Designing a minibinder against a Lysobacter diphosphokinase

How can a small helical protein grip a surface with few large greasy side chains? The site here, on 2-amino-4-hydroxy-6-hydroxymethyldihydropteridine diphosphokinase from an unclassified Lysobacter, is a helix and neighbouring loops, where small nonpolar groups mingle with hydroxyls, acids and exposed backbone. The binder has 64 residues and faces the site with its first and third helices. All structures and outcomes here are computed predictions, with no affinity measured.

Target sequence: MTPATSGAEDTGAAEHALVIGSNRRRAANMRHARRRLQEHFEVMDCAPARRTRDGDGARYLNAAVRVRSALPPTALRTILHAIEDETGRARGDAAVTLDIDLVASRDAQGRVQAHKPDDLQRDYVRELLAQIGFDPM

Starting binder: SEAVEAVYELMRELYAHAAKHGKGEQVLKVIEEIKAKMKKSDGKNARRLMLLLIRLFSRVMRSP

Modelled complex:
């Protein structure tokens, strides 16, 4: 073990911007998502949910959450998918019980990784991230 | 087969991440334990083992 590398002691923790969406049993599934995220991660900020509509007019609730975790993105997404599955999410169904996207991360040095760069260009995503104090730069 | 491939891909990413933070050797031990369990079950419990892998990885990364 090399003793001199201070970055090795930082655990690799980063902050992650998550965007939650639901168009079926929206309030209950939003509460479920927030509870499960608190159980898996350190929640740094969580904004109130907003009503939105998709291109087909379906009514959604969306919210952003900022969490801290040392998990790399693939492992983090594995947990998010497990939480989605707990709501009975059905592939190909117009009903979206729960969708939790990892859109961006910021490491301990302030460097940003955009996981969903197209999503980060959408106005409603930018507004949600602003509510949780996450500047994707 | 896709589930098994996903576990191996995750293992490579977790090892690379841990090695970058000075914890490659500890995470490799976790990875080898999960590989053994996956061989014993012929990959049938890949989803459960993936979640266990992540939990054990998190414990390693939080340790001093």
């Amino acid at each position: 073990m090399t003793p001199a590398t201070s970055g090795a002691e930082d655990t690799g923790a980063a902050e992650h911007a998550l965007v939650i969406g639901s168009n079926r049993r929206r309030a209950a599934n939003m509460r479920h998502a927030r509870r499960r995220l608190q159980e898996h991660f350190e929640v740094m900020d969580c904004a109130p949910a907003r009503r939105t509509r998709d291109g087909d007019g379906a009514r959604y609730l969306n919210a952003a959450v900022r969490v801290r975790s040392a998990l790399p993105p693939t492992a983090l997404r594995t947990i998010l998918h497990a939480i989605e599955d707990e709501t009975g999410r059905a592939r190909g169904d117009a009903a979206v019980t729960l969708d939790i996207d990892l859109v961006a991360s910021r490491d301990a040095q302030g460097r940003v990784q955009a996981h969903k760069p197209d999503d980060l260009q959408r106005d409603y995503v930018r507004e949600l991230l602003a509510q949780i104090g996450f500047d994707p730069m | 087969s896709e589930a098994v491939e996903a576990v191996y891909e995750l293992m490579r990413e977790l090892y690379a991440h841990a090695a970058k933070h000075g914890k490659g050797e500890q995470v490799l031990k976790v990875i080898e334990e999960i590989k053994a369990k996956m061989k014993k079950s012929d990959g049938k419990n890949a989803r459960r083992l993936m979640l266990l892998l992540i939990r054990l990885f998190s414990r390693v990364m939080r340790s001093p």

Each variant is made from, and compared with, the best design so far, called the working design.

1. Q: The binder's E13, in helix 1, rests against target T74 and hydrogen-bonds to it. Changing E to D at position 13 would impair predicted recognition of the target. True?

A: Not true; predicted recognition improves greatly, and the edit is kept. D13 makes the same contacts, so these alone do not explain the gain. The shorter acid may reach the threonine with less flexibility to give up.

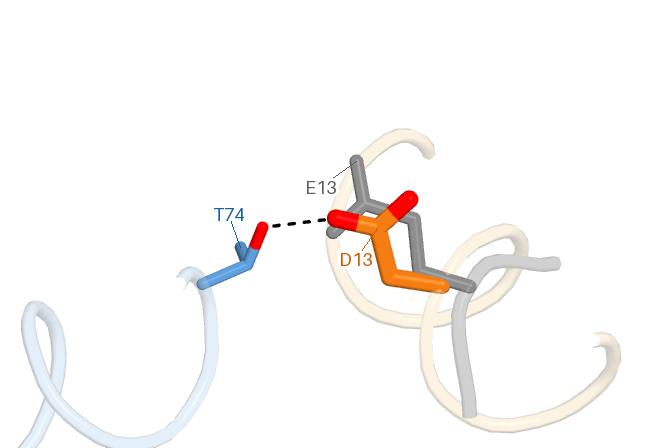
E to D at binder position 13 beside target T74, with the old side chain gray, the new one orange and target residues blue, as in all close-ups. Throughout, dashed lines are the polar contacts of just the one model drawn; the discussion ignores those that don't recur across predictions.

2. Q: In helix 3, the binder's R47 lies against target A82 and forms a salt bridge with D85. With R to Y at position 47, is predicted binding stronger or weaker?

A: Much weaker, so arginine stays. Y47 only grazes target H81 and D85. A neutral ring cannot pair charges with the aspartate, which probably accounts for the drop.

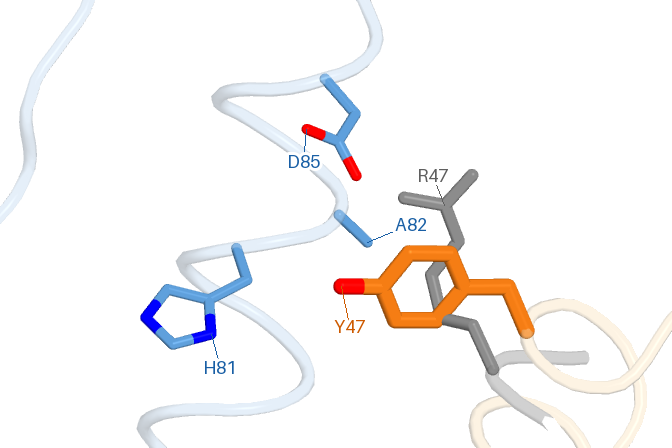
R to Y at position 47, with target H81, A82 and D85.

3. Q: The binder's A6 has no stable target contact, and its H21 just brushes target G12. Do A to K at position 6 and H to F at position 21 improve complementarity at the interface?

A: Yes, predicted binding improves, and both edits enter the working design. K6 makes no lasting contact, while F21 settles against target T11 and G12. The binder's K23 and the backbone of its M61 also gain hydrogen bonds to T11. Glycine leaves room for a flat ring, a plausible source of the gain, though neither edit is tested alone.

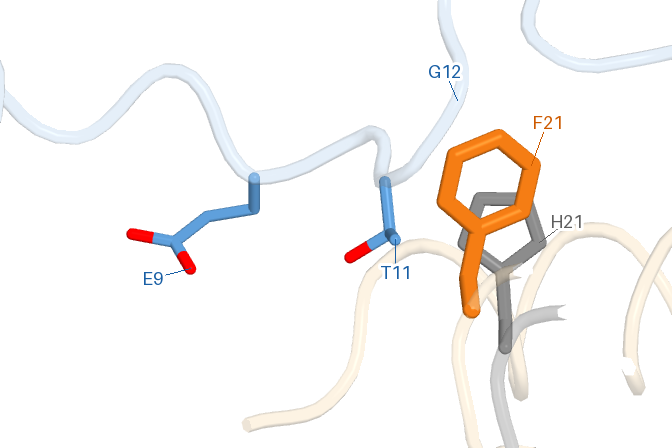
H to F at position 21, with target E9, T11 and G12.

4. Q: The binder's R47 meets target A82 and D85, while M61 lies against target T11 and hydrogen-bonds to it through the backbone. Is R to Y at position 47 with M to K at position 61 a predicted improvement or regression?

A: A large regression, and both are dropped. Y47 hydrogen-bonds to the backbone of target A82, and K61 forms a salt bridge with target D10. However, the D85 bridge goes, as do the T11 contacts of binder residues 23 and 61. The tyrosine is already costly alone, so the lysine's effect is unclear.

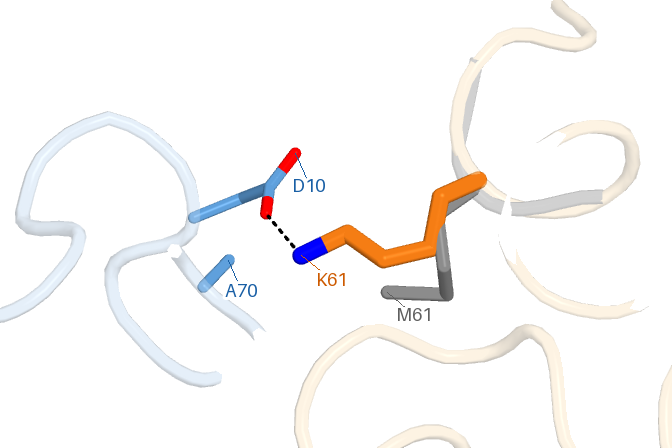
M to K at position 61, with target D10 and A70 and the old binder laid onto the new pose.

5. Q: The binder's M50, in helix 3, leans on target T78. After M to E at position 50, how well is this binder expected to bind?

A: Probably far less well, so methionine stays. E50 still touches T78 and adds a hydrogen bond to it, but binder R47 loses target A82 and binder K23 loses target T11. One hydrogen bond may not repay the cost of stripping water from a carboxylate.

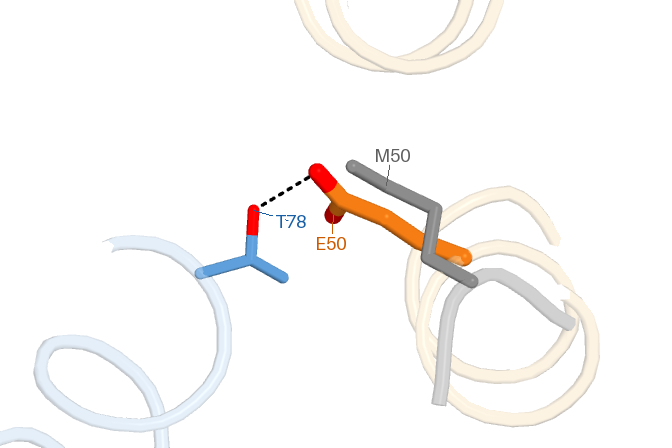
M to E at position 50, with target T78.

6. Q: The binder's V27, in helix 2, has no steady contact with the target. Assuming a variant with V to A at position 27 were built, would it beat the working design?

A: Probably not; it is predicted to fall short and is set aside. A27 also stays off the target, yet binder K23 loses target T11 and binder F57 loses target P72. Valine may help brace the binder's helices, so that trimming it shifts the binding face.

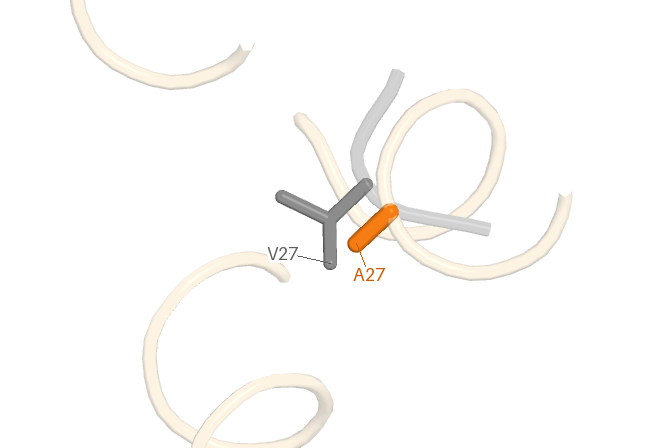
V to A at position 27, with no target residue close enough to draw.

7. Q: The binder's H17 rests on target P72 and hydrogen-bonds to the backbone of A70, while its loop residue D42 has no regular partner on the target. H to E at position 17 with D to G at position 42 would impair predicted recognition. True?

A: Not true; predicted recognition stays about steady, and the working design stands. E17 only skims A70, and G42 makes no stable contact. The binder's K23 and F57 again lose target T11 and P72. These contacts and the histidine's seem dispensable, unless the glycine compensates.

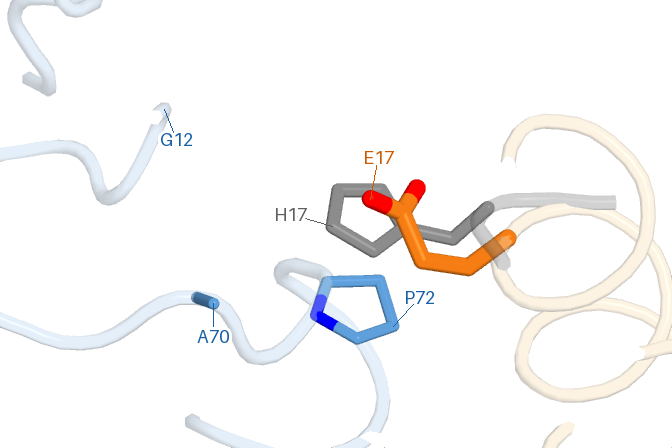
H to E at position 17, with target G12, A70 and P72.

8. Q: The binder's L10 covers target T74 and A75, and its F21 covers T11 and G12. With L to A at position 10 and F to Y at position 21, is predicted binding stronger or weaker?

A: Much weaker, and neither edit is kept. Y21 retains the ring's contacts, but A10 no longer holds the target, and binder D13 loses T74, hydrogen bond included. Removing the leucine's bulk is the likelier cause, although the added hydroxyl cannot be cleared.

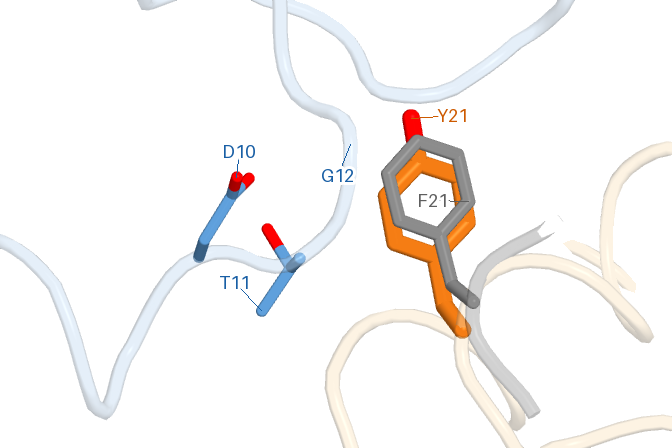
F to Y at position 21, with target D10, T11 and G12.

9. Q: The binder's V7 has no lasting target contact, while H17 touches target P72 and bonds to the backbone of A70. Do V to F at position 7 and H to Q at position 17 improve complementarity?

A: Yes, predicted binding improves, and both are carried forward. Q17 keeps the A70 hydrogen bond without resting on P72, and F7 stays off the target. Binder D13 gains target P72 and binder L51 gains target T78, while K23 and F57 let go of T11 and P72. The binder may sit slightly differently, but the credit cannot be divided between the edits.

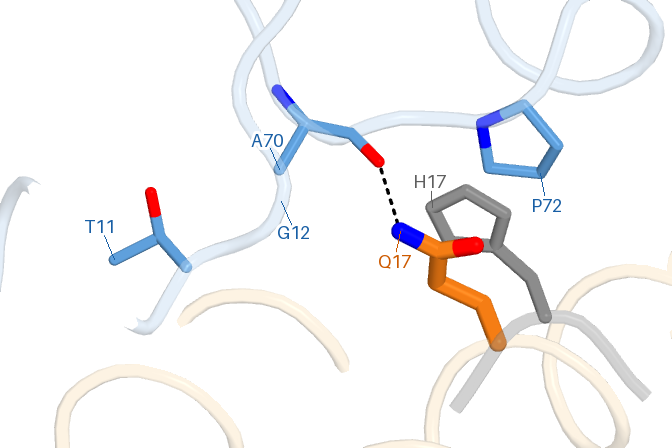
H to Q at position 17, with target T11, G12, A70 and P72.

10. Q: The binder's D13 touches target P72 and hydrogen-bonds to T74, and Q17 bonds to the backbone of target A70. Is D to S at position 13 with Q to P at position 17 a predicted improvement or regression?

A: A regression, so both are discarded. S13 touches only P72, P17 has no steady contact, and the binder's E9 comes to rest against T74. Losing the hydrogen bonds could explain the result, as could proline's tendency to disrupt a helix.

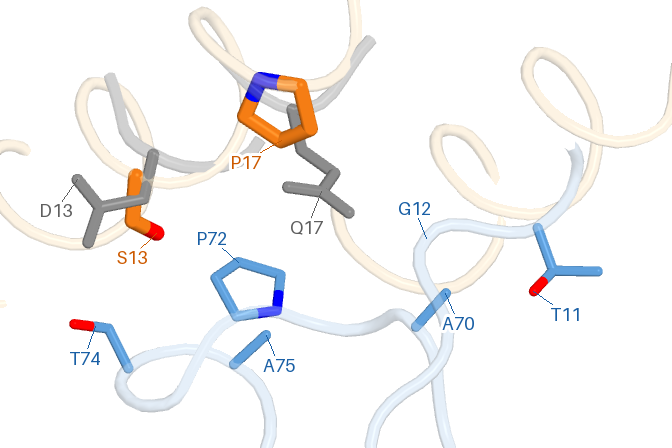
D to S at position 13 and Q to P at position 17, with target residues including A70, P72 and T74.

11. Q: The binder's L14 sits on target P72, and its L51 on T78, I79 and A82. After L to D at position 14 and L to D at position 51, how well is this binder expected to bind?

A: Probably far less well, and the leucines stay. The prediction gives no reliable placement for the binder, so new contacts cannot be described. Charges facing largely nonpolar patches on both sides of the interface are a likely cause.

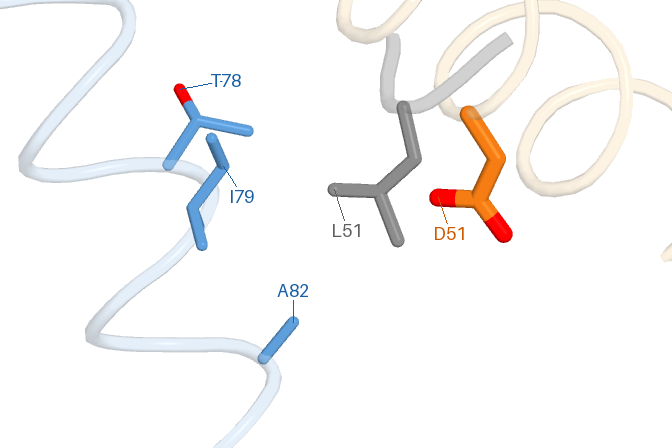
L to D at position 51, with target T78, I79 and A82 and the variant laid onto the earlier design's pose.

12. Q: The binder's L10 touches target A75, while R47 lies along H81 and A82 and pairs with D85. Would a variant with L to S at position 10 and R to Q at position 47 beat the working design?

A: Probably not; it is predicted to fall far short and is dropped. S10 hydrogen-bonds to target T74 but leaves A75, and binder D13 no longer nestles against T74. Neutral Q47 makes only glancing contacts. Both the lost nonpolar cover and the lost salt bridge may contribute.

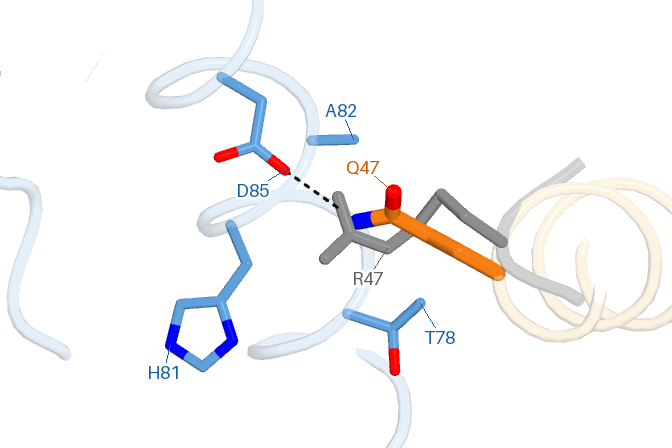
R to Q at position 47, with target T78, H81, A82 and D85.

13. Q: The binder's L10 and L14, a helical turn apart, meet target A75 and P72 respectively. L to S at position 10 with L to V at position 14 would impair predicted recognition. True?

A: True; predicted recognition suffers badly, and neither is kept. V14 still reaches P72, while S10 again trades A75 for a hydrogen bond to T74, and binder D13 fits less closely there. Every variant that shrinks position 10 fares poorly, suggesting that its bulk matters, though each carries a second edit.

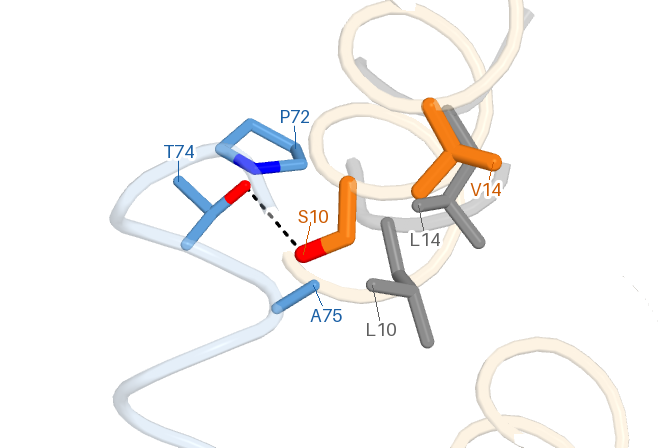
L to S at position 10 and L to V at position 14, with target P72, T74 and A75.

14. Q: The binder's R47 contacts target H81, A82 and D85, while R62 has no stable target contact. With R to K at position 47 and R to A at position 62, is predicted binding stronger or weaker?

A: Neither; it is about equal, and the working design is retained. K47 keeps the D85 salt bridge without lying against H81 or A82, and A62 stays clear of the target. Positive charge appears to matter more than arginine's shape.

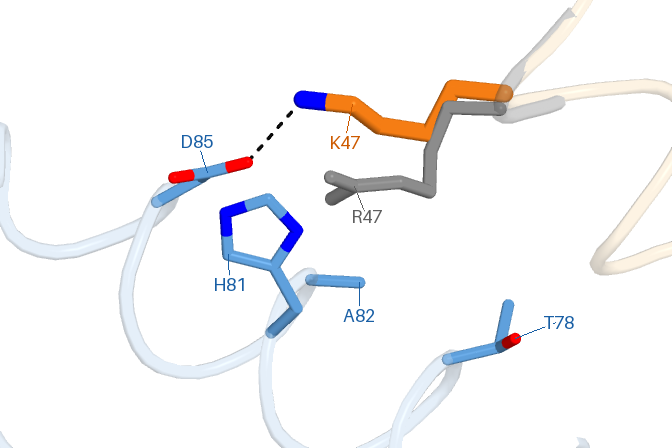
R to K at position 47, with target T78, H81, A82 and D85.

15. Q: The binder's L14 rests on target P72, and its F21 on T11 and G12. Do L to F at position 14 and F to G at position 21 improve complementarity?

A: No, predicted binding worsens sharply, and both are rejected. F14 spreads over target L71, P72 and A75, but G21 loses the loop, and binder D13 sits less snugly against T74. The missing ring, glycine's weakening of the helix or crowding by F14 could each be responsible.

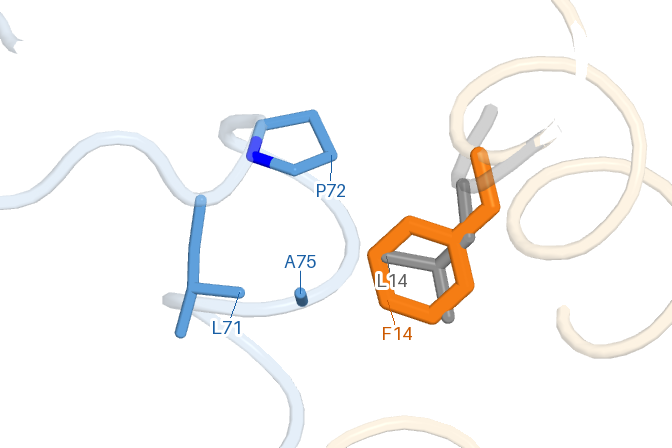
L to F at position 14, with target L71, P72 and A75.

16. Q: The binder's K37, in helix 2, makes no regular target contact, and R47 meets target H81, A82 and D85. Is K to E at position 37 with R to K at position 47 a predicted improvement or regression?

A: Neither; it is predicted to perform on par and is not adopted. K47 again bridges to D85, and E37 stays off the target. Reversing a charge outside the interface seems to matter little here.

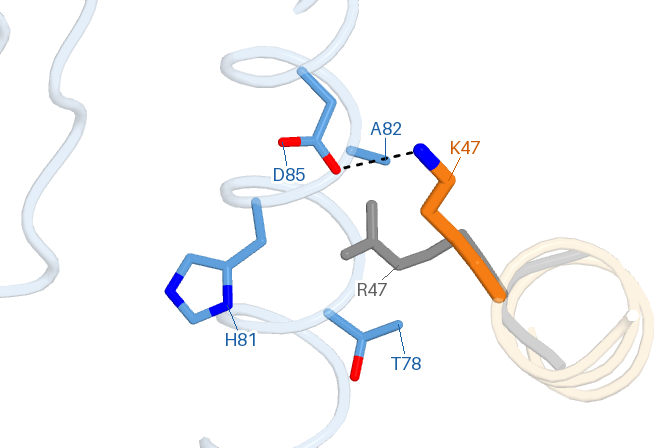
R to K at position 47, near target T78, H81, A82 and D85.

17. Q: The binder's K35, also in helix 2, has no steady target partner, while R47 touches target H81 and A82 and pairs with D85. After K to Y at position 35 and R to K at position 47, how well is this binder expected to bind?

A: Probably about as well as before, so the working design holds. Y35 finds no partner and K47 keeps the bridge. Binder Q17 gains target P72 while binder L51 loses target T78. The preserved charge pair again fits the steady result.

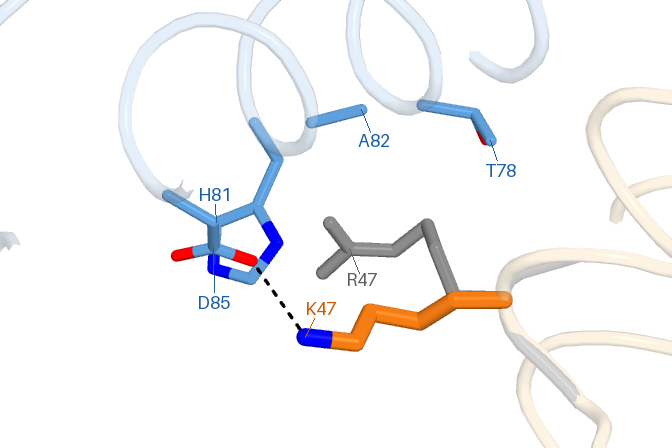
R to K at position 47, beside target T78, H81, A82 and D85.

18. Q: The binder's D13 lies against target P72 and T74, hydrogen-bonding to the latter. Assuming a variant with D to T at position 13 were built, would it beat the working design?

A: Probably not; it is predicted to fall short, and aspartate stays. Like serine, T13 keeps only P72, while the binder's E9 comes up against T74. This lone edit suggests that a short hydroxyl side chain cannot replace the carboxylate as a partner for T74.

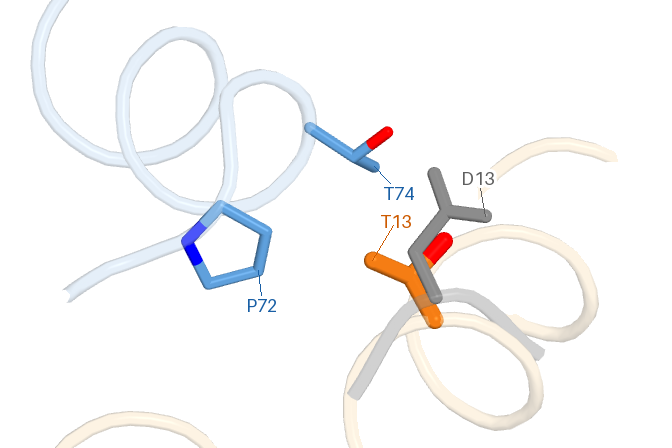
D to T at position 13, with target P72 and T74.

The best design overall is variant 9, which carries K6, F7, D13, Q17 and F21. It is predicted to bind far better than the starting binder, with a confidently modelled interface.

Final binder: SEAVEKFYELMRDLYAQAAKFGKGEQVLKVIEEIKAKMKKSDGKNARRLMLLLIRLFSRVMRSP

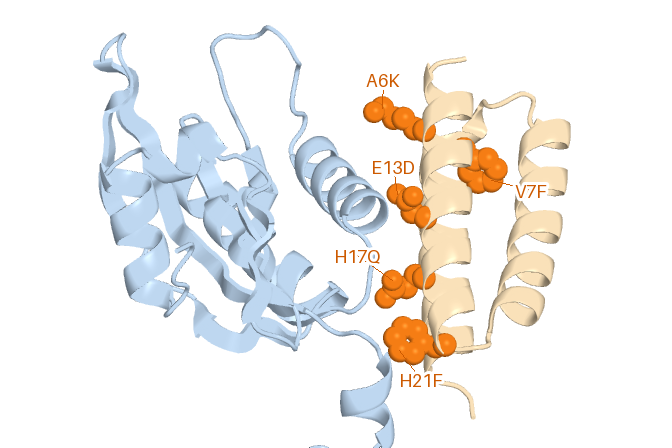
The final complex, with the target pale blue, the binder pale orange and side chains that differ from the start as orange spheres.

What does this target want from a binder? The predictions favor a nonpolar centre with specific polar partners at its edges. The clearest preferences are aspartate at binder position 13, bonded to target T74, and arginine or lysine at 47, paired with target D85. Methionine at 50, against target T78, is favored over glutamate, and valine at 27 over alanine, perhaps as support for the fold.

Evidence from paired edits favors leucines at binder positions 10, 14 and 51, over target A75, P72 and the patch around I79. It also favors phenylalanine at 21 against target T11 and G12. Glutamine suits position 17, although its bond to the target's A70 backbone may be optional. The binder's I54 and F57 complete the centre near target L71 but are never varied.

The predictions argue against acids in the nonpolar centre, small residues at 10, a neutral residue at 47, serine or threonine at 13, and probably proline or glycine within helix 1. New hydrogen bonds and salt bridges do not rescue the variants that give up nonpolar contact or the D85 pairing.